The target is the GSK3-beta interaction protein from Hydra vulgaris.

Target sequence: MEVQYMSLKEDAEVLINEVSYAVKNISISSSLPSSDNCVFLNIETKENALFTVRLSPQGFQVVSHALDKDENGSTTYPRVYETVYSLLENISESYVTVFGNALSVKLNALKDLQEKNAE

Starting binder: MKKFIKFFFKFFYRKDYPKIMKKEIKALKKFLKKNPKFKREYEQLKELQKLLDIALKQKNPEIKEEKMRLIMEVFLLLIQIAQNQ

Modelled complex:
């Protein structure tokens, strides 16, 4: 029987591809241990701010303002975001603007392609 | 909404993905229409819908694939708006 199943790491790889345009860097940490229930993401925003983010079934949670660091159990960052997009809106001031520009650029590229290949 | 994004990545290679895409565009259009703050995005989605209809008539398979990839990318960005509500 075909069962469509994706691990948390595979989910993270899809999300990274989806939002890489909006950050300077986003990747899965190879230094922090991962499991079926926990993957760590390293994020550098376009503002040059650094974050380690814990991805779990509950969502996305900042765990430090550095790469490859889990400052475990801290109440400093208690919020868990349901989506990577709501996380990025919170940690990156430019995210909404970068998103809007990307949408416009891609829609214009599609229109240009259509005009060049009108059929 | 997380299922939306994963769904479209997984179904991009299906022969019936254009029917699925049309259905999902229609659903998002109804969602955006009800909220005046999304007026611009609603108009962009209507434009995308017209461009999808034209792209599906494209006879050159390489150009059609390029158009469909761009359509999917634009649609995925528009979905993020609904997911952040």
């Amino acid at each position: 029987m075909e069962v469509q199943y994706m691990s948390l790491k595979e989910d993270a790889e899809v999300l990274i591809n989806e939002v890489s345009y909006a950050v300077k860097n986003i990747s899965i940490s190879s230094s922090l241990p991962s499991s079926d229930n926990c993957v760590f993401l390293n994020i550098e925003t376009k503002e040059n701010a650094l974050f380690t983010v814990r991805l779990s079934p509950q969502g996305f949670q900042v765990v430090s303002h550095a790469l490859d660091k889990d400052e475990n159990g801290s109440t400093t960052y208690p919020r868990v975001y349901e989506t990577v997009y709501s996380l990025l809106e919170n940690i990156s001031e430019s995210y909404v603007t970068v998103f809007g520009n990307a949408l416009s650029v891609k829609l214009n590229a599609l229109k240009d392609l259509q005009e060049k290949n009108a059929e | 909404m997380k299922k939306f994004i994963k769904f479209f990545f997984k179904f991009f290679y299906r022969k019936d993905y254009p029917k699925i895409m049309k259905k999902e565009i229609k659903a998002l259009k109804k969602f955006l229409k009800k909220n005046p703050k999304f007026k611009r995005e609603y108009e962009q989605l209507k434009e995308l819908q017209k461009l999808l209809d034209i792209a599906l008539k494209q006879k050159n398979p390489e150009i059609k694939e390029e158009k469909m990839r761009l359509i999917m990318e634009v649609f995925l960005l528009l979905i993020q708006i609904a997911q952040n509500q």

Every structure and every effect on binding described here comes from computation, not from experiment.

Trial 1 makes two edits in the fourth helix of the starting binder, our first template: E to M at position 66 and L to M at position 78. E66 rests against the target's L113, and L78 against its L103. The pair is predicted to weaken binding. The variant has no reliable placement on the target, but flexible methionine may fit against L103 less snugly than leucine.

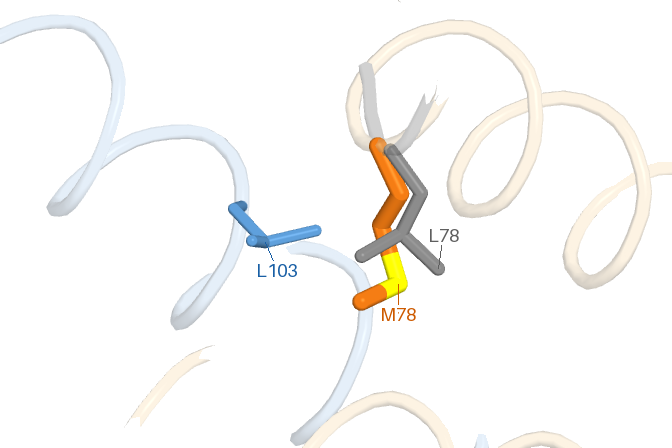
L to M at position 78 beside the target's L103, with the old side chain in gray, the new one in orange and target residues in blue. Each close-up shows one of several predicted models, with close polar atoms joined by dashes; the text counts only contacts that most of the models share.

Trial 2 changes K to G at position 10, which has no lasting target contact, and L to R at position 78, next to the target's L103. Predicted affinity decreases sharply, and the binding mode becomes uncertain. Glycine could loosen the first helix, while arginine would bring charge into a hydrophobic contact.

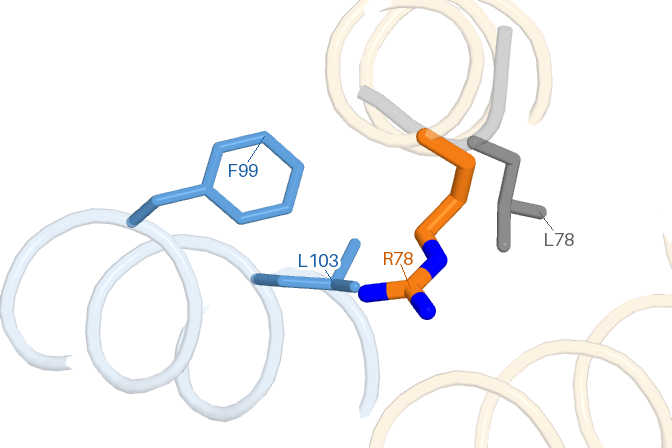
L to R at position 78, with the target's F99 and L103.

Trial 3 pairs I to V at position 5 with E to L at position 47. I5 only grazes the target's V14 and E18; E47, in the third helix, lies against its L107 and K111 and forms a salt bridge with the lysine. Predicted binding is reduced. V5 makes no consistent contact, L47 touches only K111, and the binder's Q58 loses a hydrogen bond to the backbone of target N117. Losing the charge pair is a plausible cause.

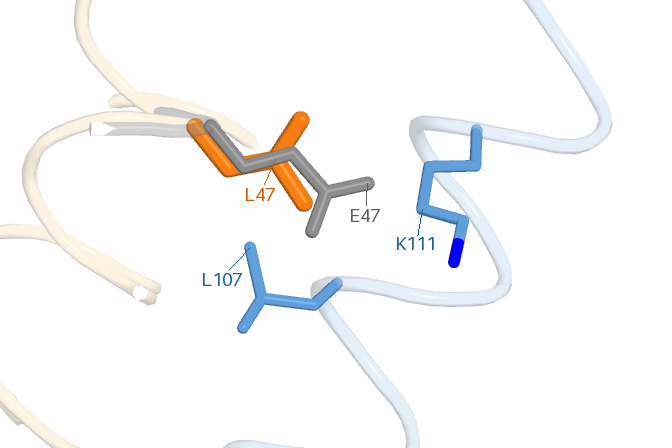
E to L at position 47, with the target's L107 and K111.

In trial 4, the edits are E to D at position 66, beside the target's L113, and E to Q at position 73, which makes a salt bridge with its K106. This is expected to be a much weaker binder. No dependable complex emerges, though a shorter reach at 66 or the missing charge at 73 could be responsible.

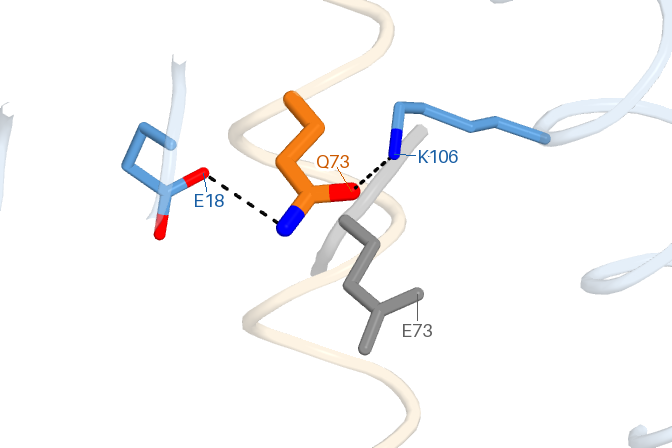
E to Q at position 73, with the target's E18 and K106.

Trial 5 combines E to H at position 47, the salt-bridge partner of target K111, with L to I at position 51, which sits against the target's L110, K111 and Q114. Together they are predicted to be very harmful. The new contacts cannot be read with confidence. Histidine lacks the negative charge, and isoleucine's branch near the backbone may spoil the fit.

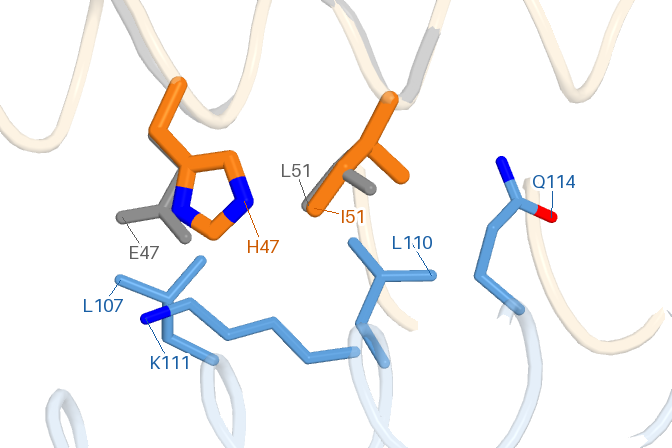
L to I at position 51 and E to H at position 47, overlaid on the template's pose, with the target's L107, L110, K111 and Q114.

Trial 6 brings A to R at position 55 and Q to V at position 80. A55 just brushes the target's Q114, while Q80 lies against its Y85 and F99 and hydrogen-bonds to its Y95. Predicted affinity decreases steeply, with no clear docking arrangement. Arginine may crowd the edge of the interface, or valine may suit the tyrosine-rich patch less well than a longer, polar side chain.

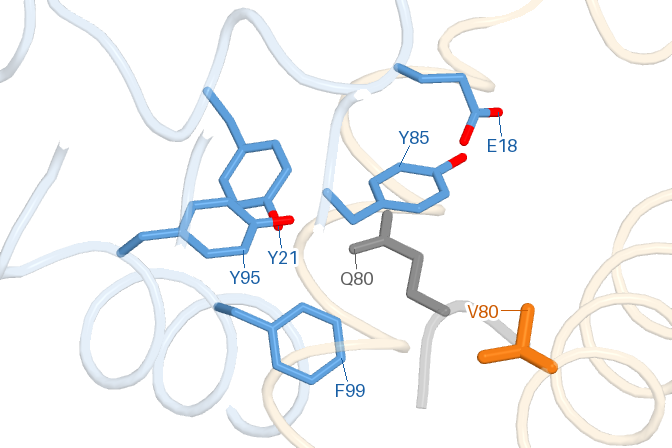
Q to V at position 80, overlaid on the template's pose, with the target's Y21, Y85, Y95 and F99.

Trial 7 tries L to Q at position 48, in faint contact with the target's L110, and L to I at position 78, against its L103. The edits are predicted to weaken binding greatly. The variant's placement is unresolved, but added polarity or a different branching pattern could disturb the packing against these target leucines.

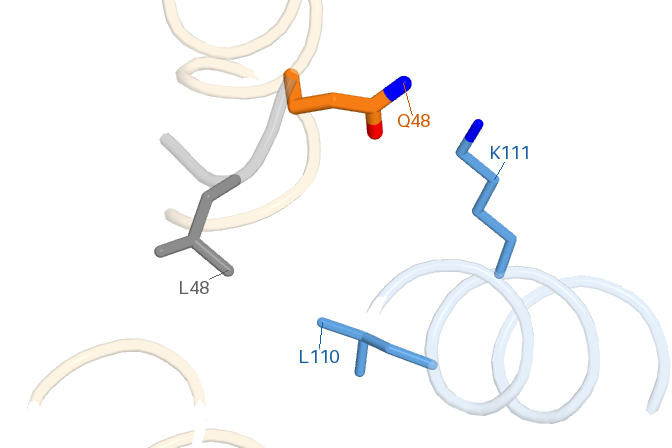
L to Q at position 48, overlaid on the template's pose, with the target's L110 and K111.

Trial 8 changes K to Y at position 67 and L to T at position 77. K67 touches the target's L113 and hydrogen-bonds to its Q114; L77 nestles among its Y21, F99, L103 and K106. Predicted binding is greatly reduced, and no trustworthy pose remains. Small, polar threonine would probably underfill that largely hydrophobic pocket, though the tyrosine may also contribute.

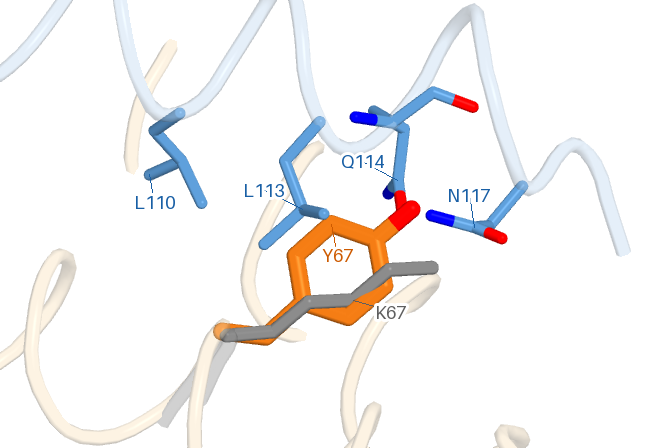
K to Y at position 67, overlaid on the template's pose, with the target's L110, L113, Q114 and N117.

For trial 9, the edits are Q to Y at position 44, which contacts the target's L103 and L107, and Q to F at position 80, by its Y85, Y95 and F99. The result is expected to be a far weaker binder. Where it would sit is unclear. Rigid rings may fit poorly where slimmer glutamines can bend and offer hydrogen bonds.

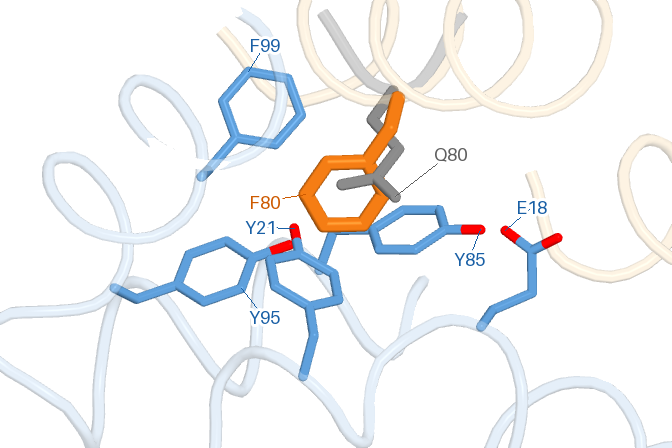
Q to F at position 80, overlaid on the template's pose, with the target's Y21, Y85, Y95 and F99.

Trial 10 makes the edits F to L at position 9, in the first helix, and L to W at position 52, in the third. Neither original residue touches the target consistently. Predicted affinity decreases a great deal, and the pose is in doubt. Interface contacts do not explain this; the binder's own packing may be disturbed.

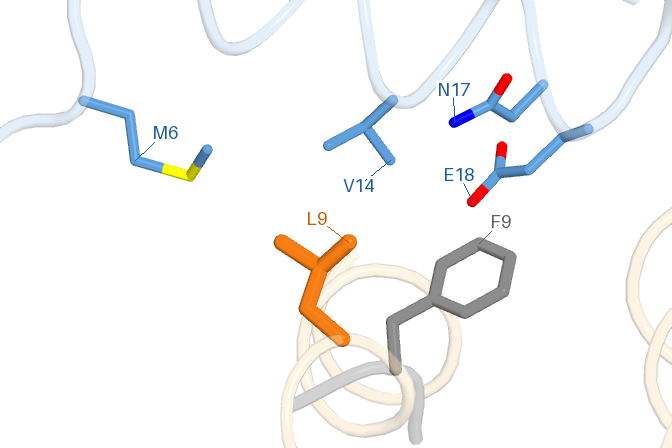
F to L at position 9, with the target's M6, V14, N17 and E18.

Trial 11 couples K to R at position 67, next to the target's L113 and Q114, with Q to M at position 80, the hydrogen-bond partner of its Y95. The combination is predicted to be very harmful and yields no convincing complex. Both swaps look mild, but arginine has a bulkier tip and methionine gives up the polar amide, and either might matter.

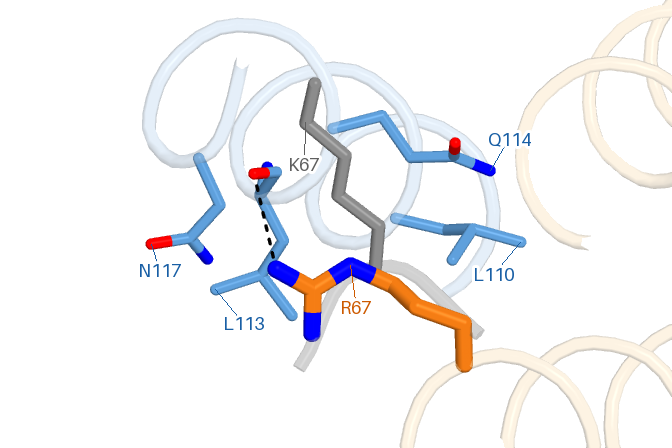
K to R at position 67, with the target's L110, L113, Q114 and N117.

Trial 12 changes L to F at position 77, in the pocket formed by the target's Y21, F99, L103 and K106, and N to A at position 84, which touches its Y85 and hydrogen-bonds to its E89. The pair is predicted to strengthen binding, and the variant becomes the template. F77 keeps all of leucine's neighbors and also reaches target A102, so the ring probably fills the pocket better. A84 stays against Y85, with a backbone hydrogen bond to target S86 replacing the bond to E89. The binder's Q83 gains a backbone bond to target T83, while its Q58 and Q80 lose their bonds to N117 and Y95. Neither edit can take the credit alone.

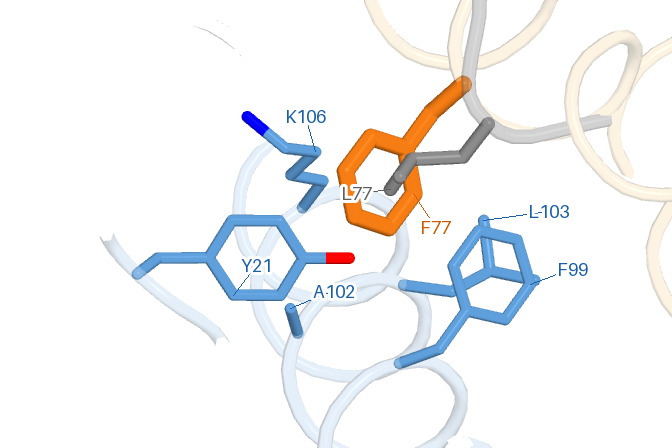
L to F at position 77, with the target's Y21, F99, A102, L103 and K106.

Trial 13 applies Q to R at position 44 and F to I at position 77. In the new template, Q44 touches the target's L103 and L107 and hydrogen-bonds to its S104, while F77 occupies the pocket by its Y21 and F99. Predicted binding is sharply reduced, with no settled pose. Isoleucine likely leaves part of the pocket empty, and arginine may be too large or too charged beside the leucines.

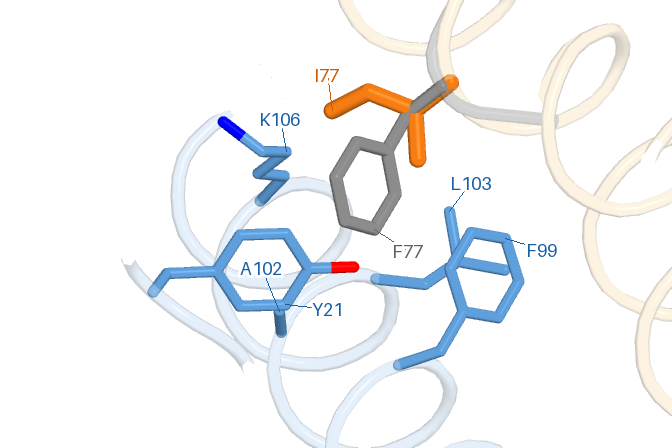
F to I at position 77, overlaid on the template's pose, with the target's Y21, F99, A102, L103 and K106.

Trial 14 introduces V to W at position 74, against the target's K106, and Q to Y at position 80, against its Y85 and F99. These edits are predicted to weaken binding severely. The modelled placement is unreliable, but two large rings on this face of the helix could hold it away from the target.

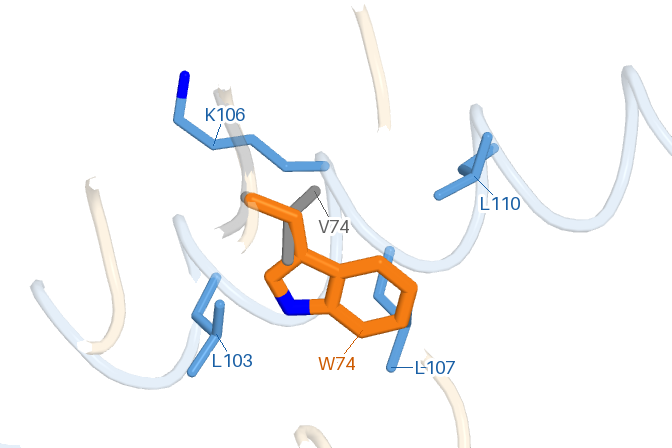
V to W at position 74, overlaid on the template's pose, with the target's L103, K106, L107 and L110.

Trial 15 joins M to H at position 1, which has no stable target contact, with K to E at position 67, which touches the target's L113, Q114 and N117 and hydrogen-bonds to Q114. Predicted affinity increases greatly, making this variant the template. H1 forms no lasting contact, while E67 leaves L113 and hydrogen-bonds to both Q114 and N117. Elsewhere, the binder's R40 bonds to target N101, its Q44 bonds to the backbone of G100, and its L48 meets L107, although its V74 leaves K106. Glutamate is the likelier contributor, though it is not tested alone: its carboxylate can accept bonds from both amides, a role that lysine, arginine and tyrosine are less suited to.

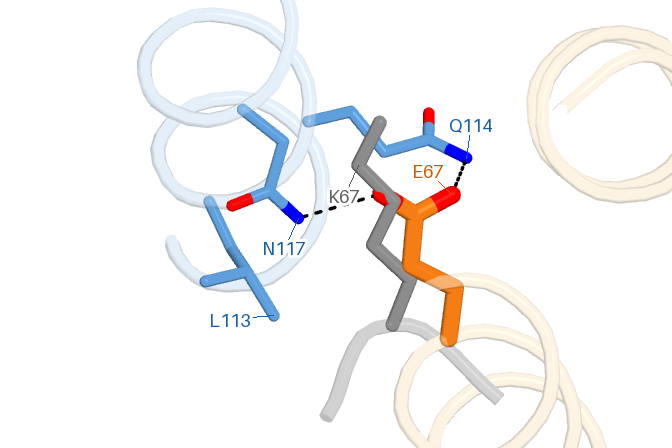
K to E at position 67, with the target's L113, Q114 and N117.

Trial 16 makes the edits L to M at position 51 and I to V at position 71. L51 lies against the target's L110, K111 and Q114, with a backbone hydrogen bond to Q114, and I71 also touches L110. The variant is expected to be a much weaker binder, and its contacts are uncertain. A more flexible side chain and a shorter one may loosen the packing around L110.

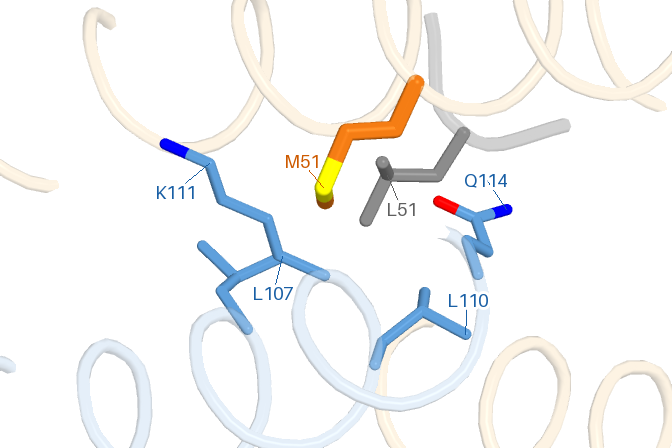
L to M at position 51, with the target's L107, L110, K111 and Q114.

The best design overall comes from trial 15. It carries H1, E67, F77 and A84, has a confidently modelled interface, and is predicted to bind far more strongly than the starting binder.

Final binder: HKKFIKFFFKFFYRKDYPKIMKKEIKALKKFLKKNPKFKREYEQLKELQKLLDIALKQKNPEIKEEEMRLIMEVFLFLIQIAQAQ

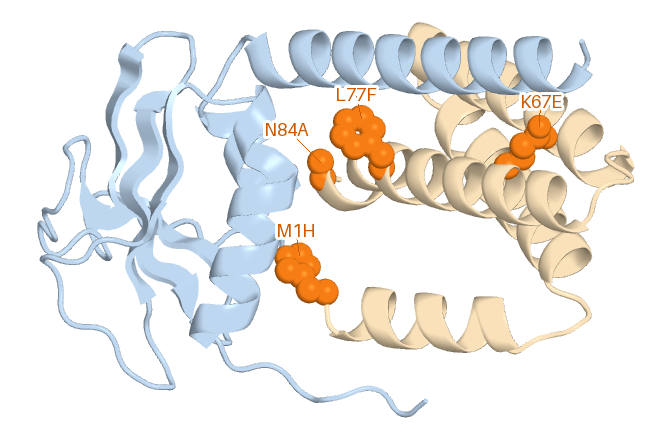
The final complex, with the target in pale blue, the binder in pale orange and the side chains that differ from the start as orange spheres.

For this target, the predictions favor close hydrophobic packing by the binder's third and fourth helices. Phenylalanine at 77 suits the pocket around the target's Y21, F99 and A102, with I81 also meeting F99. The binder's L78, L48, V74, L51, L70 and I71 cover the target's row of L103, L107 and L110.

Around that core, the predictions favor well-matched polar groups: glutamate at 67 for the target's Q114 and N117, glutamate at 47 for its K111, and R40 and Q44 for the stretch from its G100 to S104. Near the target's Y85, they favor keeping glutamine at 80, with alanine at 84.

Since edits always come in pairs, the warnings are tentative. The predictions argue against smaller side chains at 77, large rings at 44, 74 or 80, removing the negative charge at 47 or 73, and replacing the leucines at 51 and 78, even with residues as similar as isoleucine or methionine.